Researcher: The surface in question is a stretch of beta sheet, with a neighbouring loop and the edge of a helix, on the DRBM domain of ribonuclease 3 from Anaplasma marginale. An antibody Fv covers it.

The target sequence is: DPKTALQEWVQGRGWAMPLYKLVSKSGPEHKPVFAVEVSIQEHGNVLGTGSSKKLAEQEAAKLMLKKITE

The starting Fv is: VH: EVKLVESGGDLVKPGGSLKLSCAASGFTFSDYDMSWVRQTPDKRLEWVATIRYNGNDKYYPDSVKGRFTISRDNAKNTLYLQIDSLKSEDTAIYFCARAEVLPTFDYWGQGTSVTVSS VL: DIVMTQSPATLSVTPGDRVSLSCRASQTITLRLHWYQQKSHESPRLLIKFAQNLESGIPSRFSGSGSGSDFTLSINSVEPEDVGVYYCQNAYDSTPTFGGGTKLEIK

Modeller: Every structure and outcome here is computed, so the rankings reflect predictions and not measured binding. Numbering runs sequentially along each chain. Antibody residues carry VH or VL, and the others belong to the target.

Researcher: The first step pairs VH D31→K with VH Y53→R. In CDR-H1, the aspartate lies against H30 and K31 of the target loop, with a hydrogen bond to the former and a salt bridge to the latter. The CDR-H2 tyrosine rests on P28. What happens?

Modeller: The variant ranks far lower than the start, which remains the working design. It has no reliable pose. Added positive charges may repel target K31, but neither mutation can be blamed individually.

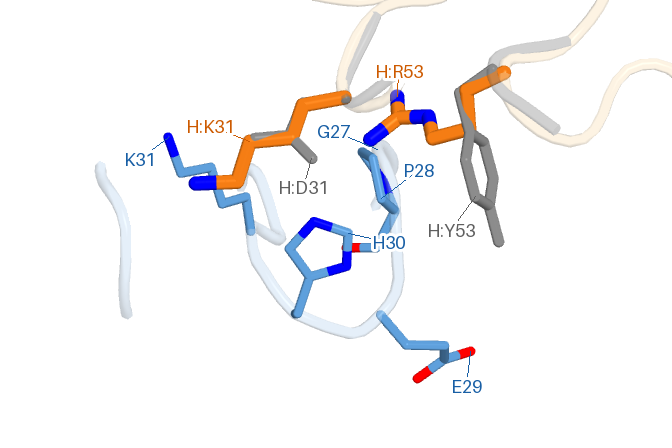
VH D31→K and VH Y53→R are overlaid on the earlier pose beside target G27 to K31, with old side chains gray, new ones orange and target residues blue. In every panel, a dashed line is a polar contact in that particular model; the text counts only contacts that most of the models share.

Researcher: What about VH V101→W with VL L31→Y? The CDR-H3 valine touches S26 and V33, and the CDR-L1 leucine lies along N45, V46 and L47, all in target strands.

Modeller: Predicted affinity is much lower, and the Fv cannot be placed with confidence. One or both rings may be too bulky for the space against the sheet.

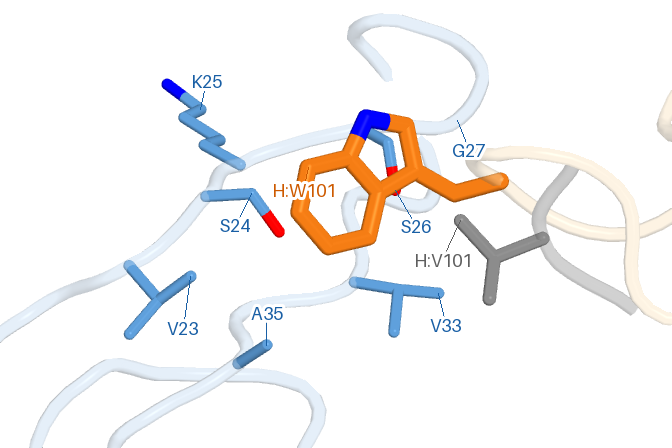
VH V101→W is overlaid on the earlier pose near target S24, S26, V33 and A35.

Researcher: Next, VH D31→Q changes the aspartate beside target H30 and K31, while VL N53→M replaces a CDR-L2 asparagine that hydrogen-bonds to the backbone of target L47.

Modeller: This pair is predicted to bind far worse, with no dependable structure to inspect. Methionine cannot reproduce the amide's hydrogen bonding, and glutamine is longer than aspartate and uncharged. Either could contribute.

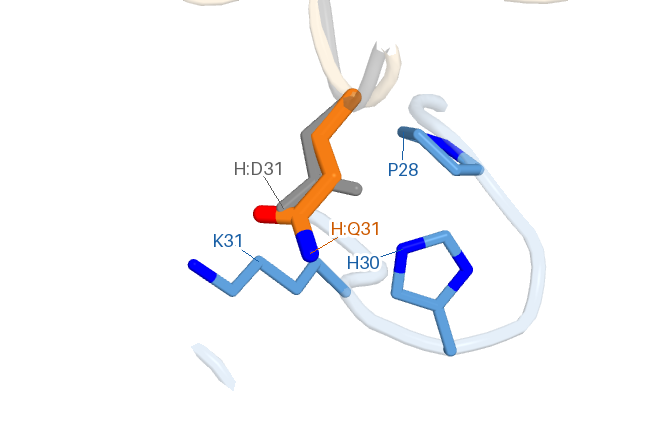
VH D31→Q is shown on the earlier pose with target P28, H30 and K31.

Researcher: And VH D31→V alone, at that same loop contact?

Modeller: It is far inferior by the score, and its pose is uncertain too. This isolates the position. Since lysine, glutamine and valine all appear in much poorer variants, I infer that the loop prefers a short, acidic hydrogen-bond acceptor here.

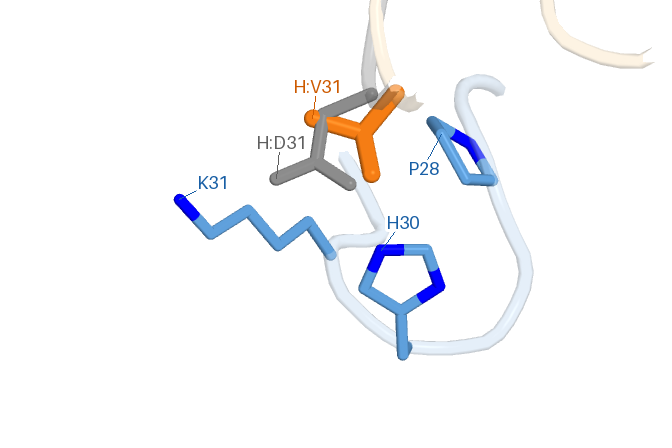
VH D31→V is laid onto the earlier pose next to target P28, H30 and K31.

Researcher: VH N54→D alters a CDR-H2 residue with no consistent target contact. How does it fare?

Modeller: It ranks far higher and becomes the working design. The aspartate makes no lasting contact either, but VH D31 now reaches P28, VH Y53 reaches G27 and VH L102 reaches S24. Meanwhile VH D31 loses its salt bridge, VL R32 loses its hydrogen bond to the V23 backbone, and VL Q52 leaves V46. Extra negative charge may suit the loop bearing H30 and K31, although that particular salt bridge appears dispensable.

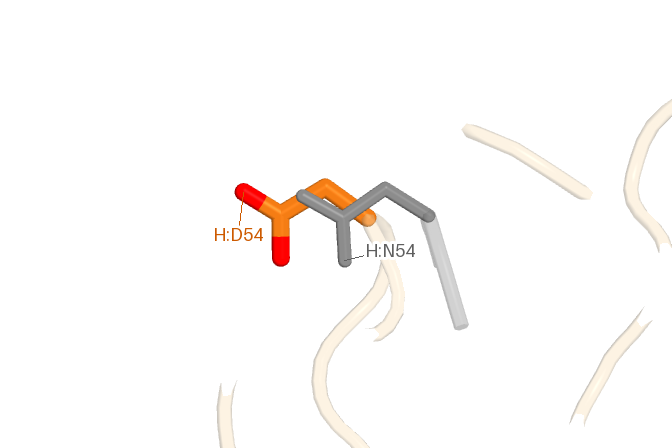
VH N54→D is shown, with no target residue close enough to draw.

Researcher: VH L102→V shortens a CDR-H3 side chain that sits on target V23 and S24.

Modeller: Predicted affinity is lower, so leucine stays. Valine only grazes S24 and no longer meets V23, which suggests that leucine's length is needed to reach this strand.

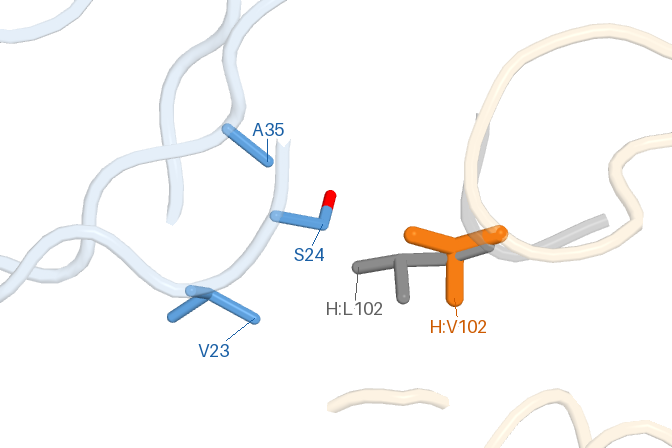
VH L102→V appears with target V23, S24 and A35.

Researcher: Consider VL I29→V in CDR-L1 with VL A91→G in CDR-L3. Neither original residue holds a contact with the target.

Modeller: The variant is more likely to bind, by the model, and both mutations carry forward. The smaller residues also stay off the target, and VH L102 loses its contact with S24. The contacts do not explain the gain.

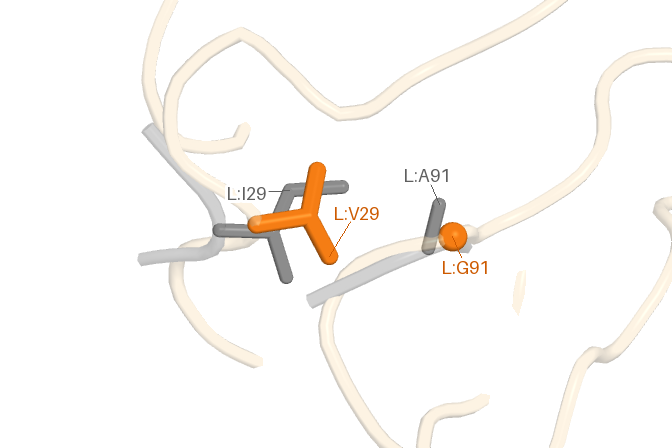
VL I29→V and VL A91→G are shown, with no target residue within drawing range.

Researcher: What of VH P103→N in CDR-H3 with VL S94→D in CDR-L3? Again, neither residue steadily touches the target.

Modeller: The pair ranks higher and joins the working design. Neither replacement engages the target, but VH L102 regains S24 and VL Q52 regains V46. Removing proline might let CDR-H3 settle differently, though this step cannot separate that from the added charge.

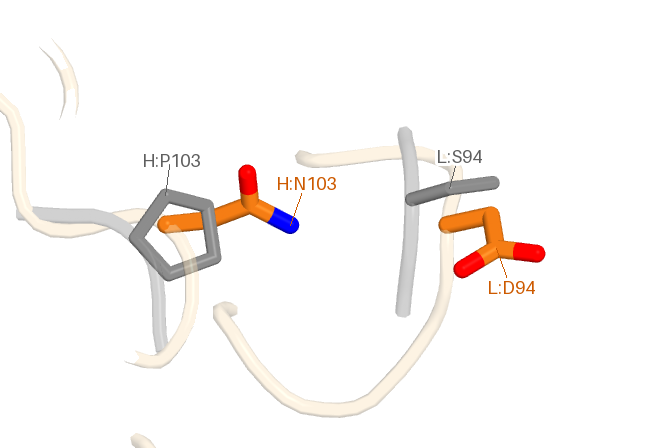
VH P103→N and VL S94→D are shown, with the target too distant to draw.

Researcher: VH T104→A changes the next CDR-H3 residue, which also lacks a stable target contact.

Modeller: Predicted affinity is about the same, so it is not kept. Alanine stays clear of the target, while VL L31 picks up E37 and VH L102 loses S24. The threonine hydroxyl seems to matter little.

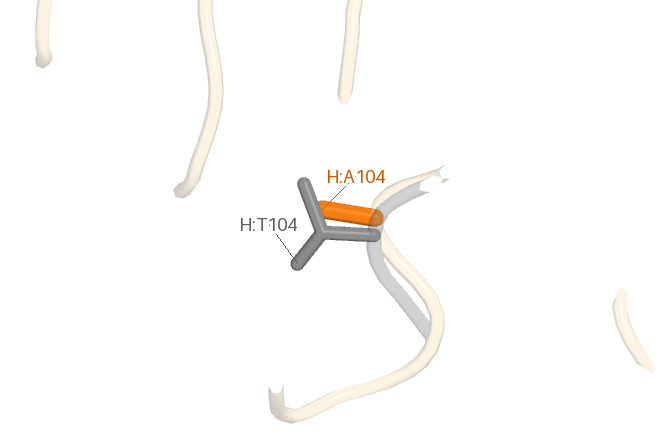
VH T104→A is shown without any nearby target residue.

Researcher: VL Y92→S removes a CDR-L3 ring that has no regular partner on the target. Does it matter?

Modeller: The two designs rank about level, and tyrosine stays. Serine finds no partner either, so the ring probably adds little to this interface.

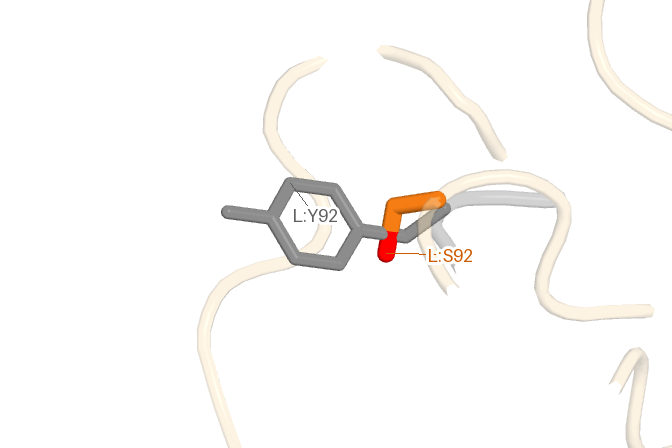
VL Y92→S is shown, with no target residue near enough to include.

Researcher: And VL P96→A, another CDR-L3 position without a persistent contact?

Modeller: It is predicted to bind about equally well, leaving the working design as it is. Alanine adds no contact, and the loop apparently tolerates losing proline's constraint.

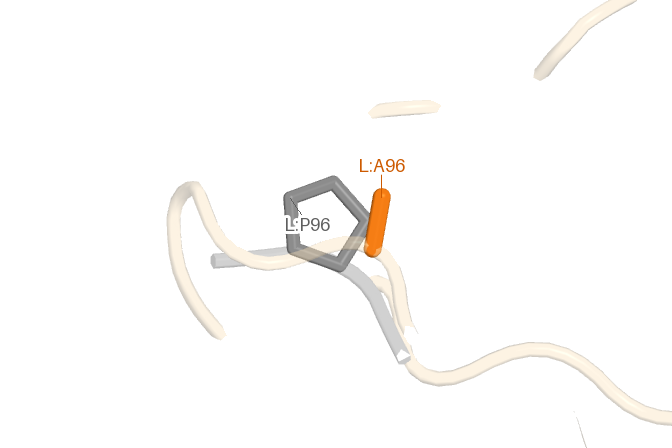
VL P96→A appears with no target residue in range.

Researcher: Suppose VH T104→A and VL P96→A come together, both at those positions off the target.

Modeller: The combination is neither superior nor inferior by the score, and is not adopted. The alanines form no lasting contacts, and VH L102 slips off S24. There is no sign that the mutations help each other.

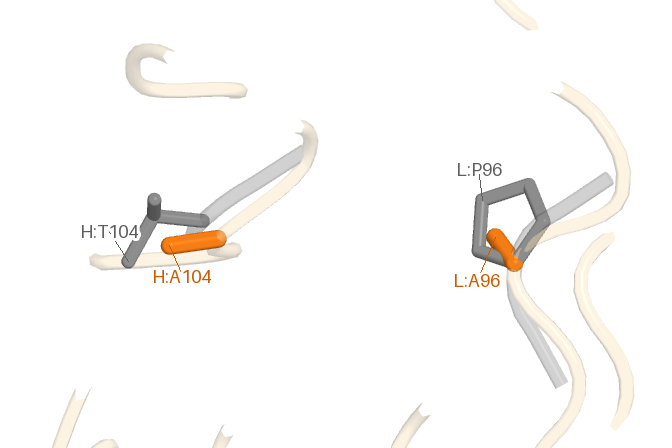
VH T104→A and VL P96→A are shown together, with no target residue close by.

Researcher: Now take VH Y53→D with VL L31→F. The tyrosine covers target G27 and P28, and the leucine still lies along N45, V46 and L47.

Modeller: By the model, this variant is far less likely to bind, and it has no trustworthy pose. Aspartate would remove a broad ring that suits the glycine and proline surface, while phenylalanine may crowd the strand. The pair alone cannot tell us which matters.

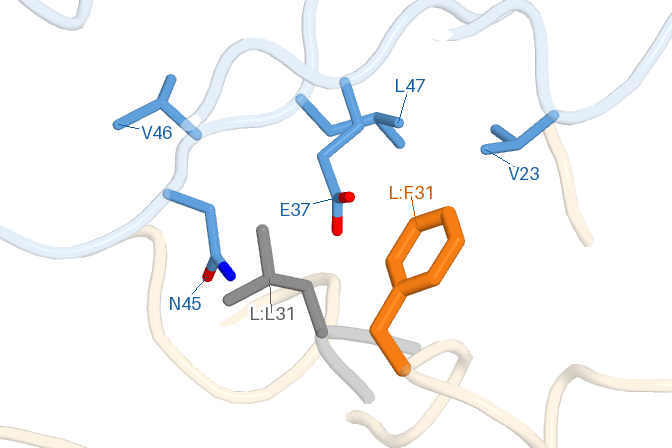
VL L31→F is overlaid on the earlier pose among target V23, E37, N45, V46 and L47.

Researcher: What does VL L31→F do by itself, replacing the leucine on that strand?

Modeller: It ranks far lower, so leucine stays. The ring touches E37, N45 and L47 but misses V46, and VL Q52 loses V46 too. A rigid aromatic probably fits here less well than leucine, consistent with the earlier tyrosine variant. Because this mutation suffices for a large drop, the cost of VH Y53→D remains unknown.

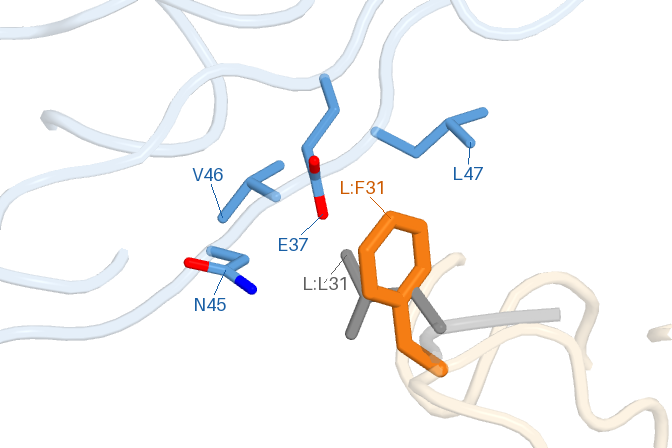
VL L31→F is shown against target E37, N45, V46 and L47.

Researcher: VL R32→G comes with the reversion VL D94→S. The CDR-L1 arginine only brushes target V23, and the aspartate has no settled contact.

Modeller: Predicted affinity is essentially unchanged, and neither mutation is kept. Neither new residue holds onto the target, but VH V101 gains contacts with S24, S26 and A35. The arginine and aspartate may both be dispensable, or the effects may cancel.

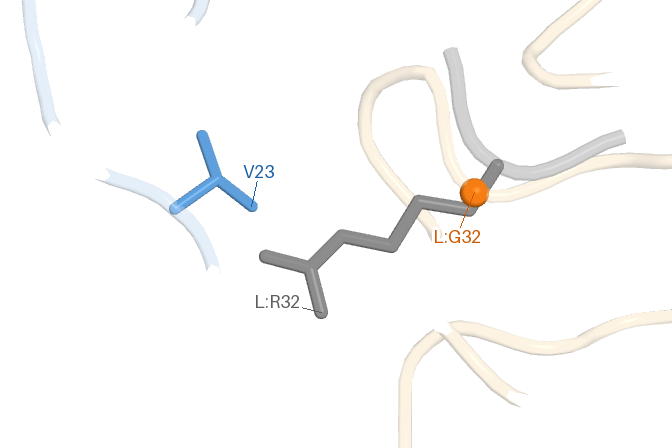
VL R32→G is shown beside target V23.

Researcher: Which design is best overall?

Modeller: The one carrying VH N54→D, VH P103→N, VL I29→V, VL A91→G and VL S94→D. It ranks far higher than the start, and its interface is predicted with confidence.

Its sequence is: VH: EVKLVESGGDLVKPGGSLKLSCAASGFTFSDYDMSWVRQTPDKRLEWVATIRYDGNDKYYPDSVKGRFTISRDNAKNTLYLQIDSLKSEDTAIYFCARAEVLNTFDYWGQGTSVTVSS VL: DIVMTQSPATLSVTPGDRVSLSCRASQTVTLRLHWYQQKSHESPRLLIKFAQNLESGIPSRFSGSGSGSDFTLSINSVEPEDVGVYYCQNGYDDTPTFGGGTKLEIK

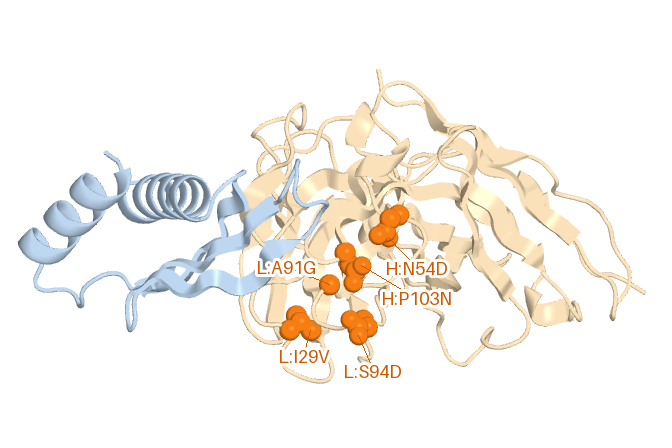
The whole final complex shows the target in pale blue and the Fv in pale orange, with side chains that differ from the start as orange spheres.

Researcher: So what does this target want from a binder?

Modeller: At the loop, the predictions favor aspartate at VH 31, hydrogen-bonded to H30. On the sheet, they favor leucine at VH 102 over V23 and S24, and leucine at VL 31 along N45 to L47. Single mutations support each of these.

The best design also retains VH Y53 on G27 and P28, VH V101 on V33, and VL N53 bonded to the L47 backbone, though these are changed only in pairs. VL F50 rests on L47 and T49, and VL Q52 hydrogen-bonds to the N45 backbone and to K67 in the helix, but neither is tested.

The predicted gains all come from positions without steady target contact, most clearly aspartate at VH 54. The predictions therefore favor preserving the contacting residues and varying their surroundings, while avoiding an aromatic at VL 31, a shorter side chain at VH 102, or loss of the aspartate at VH 31.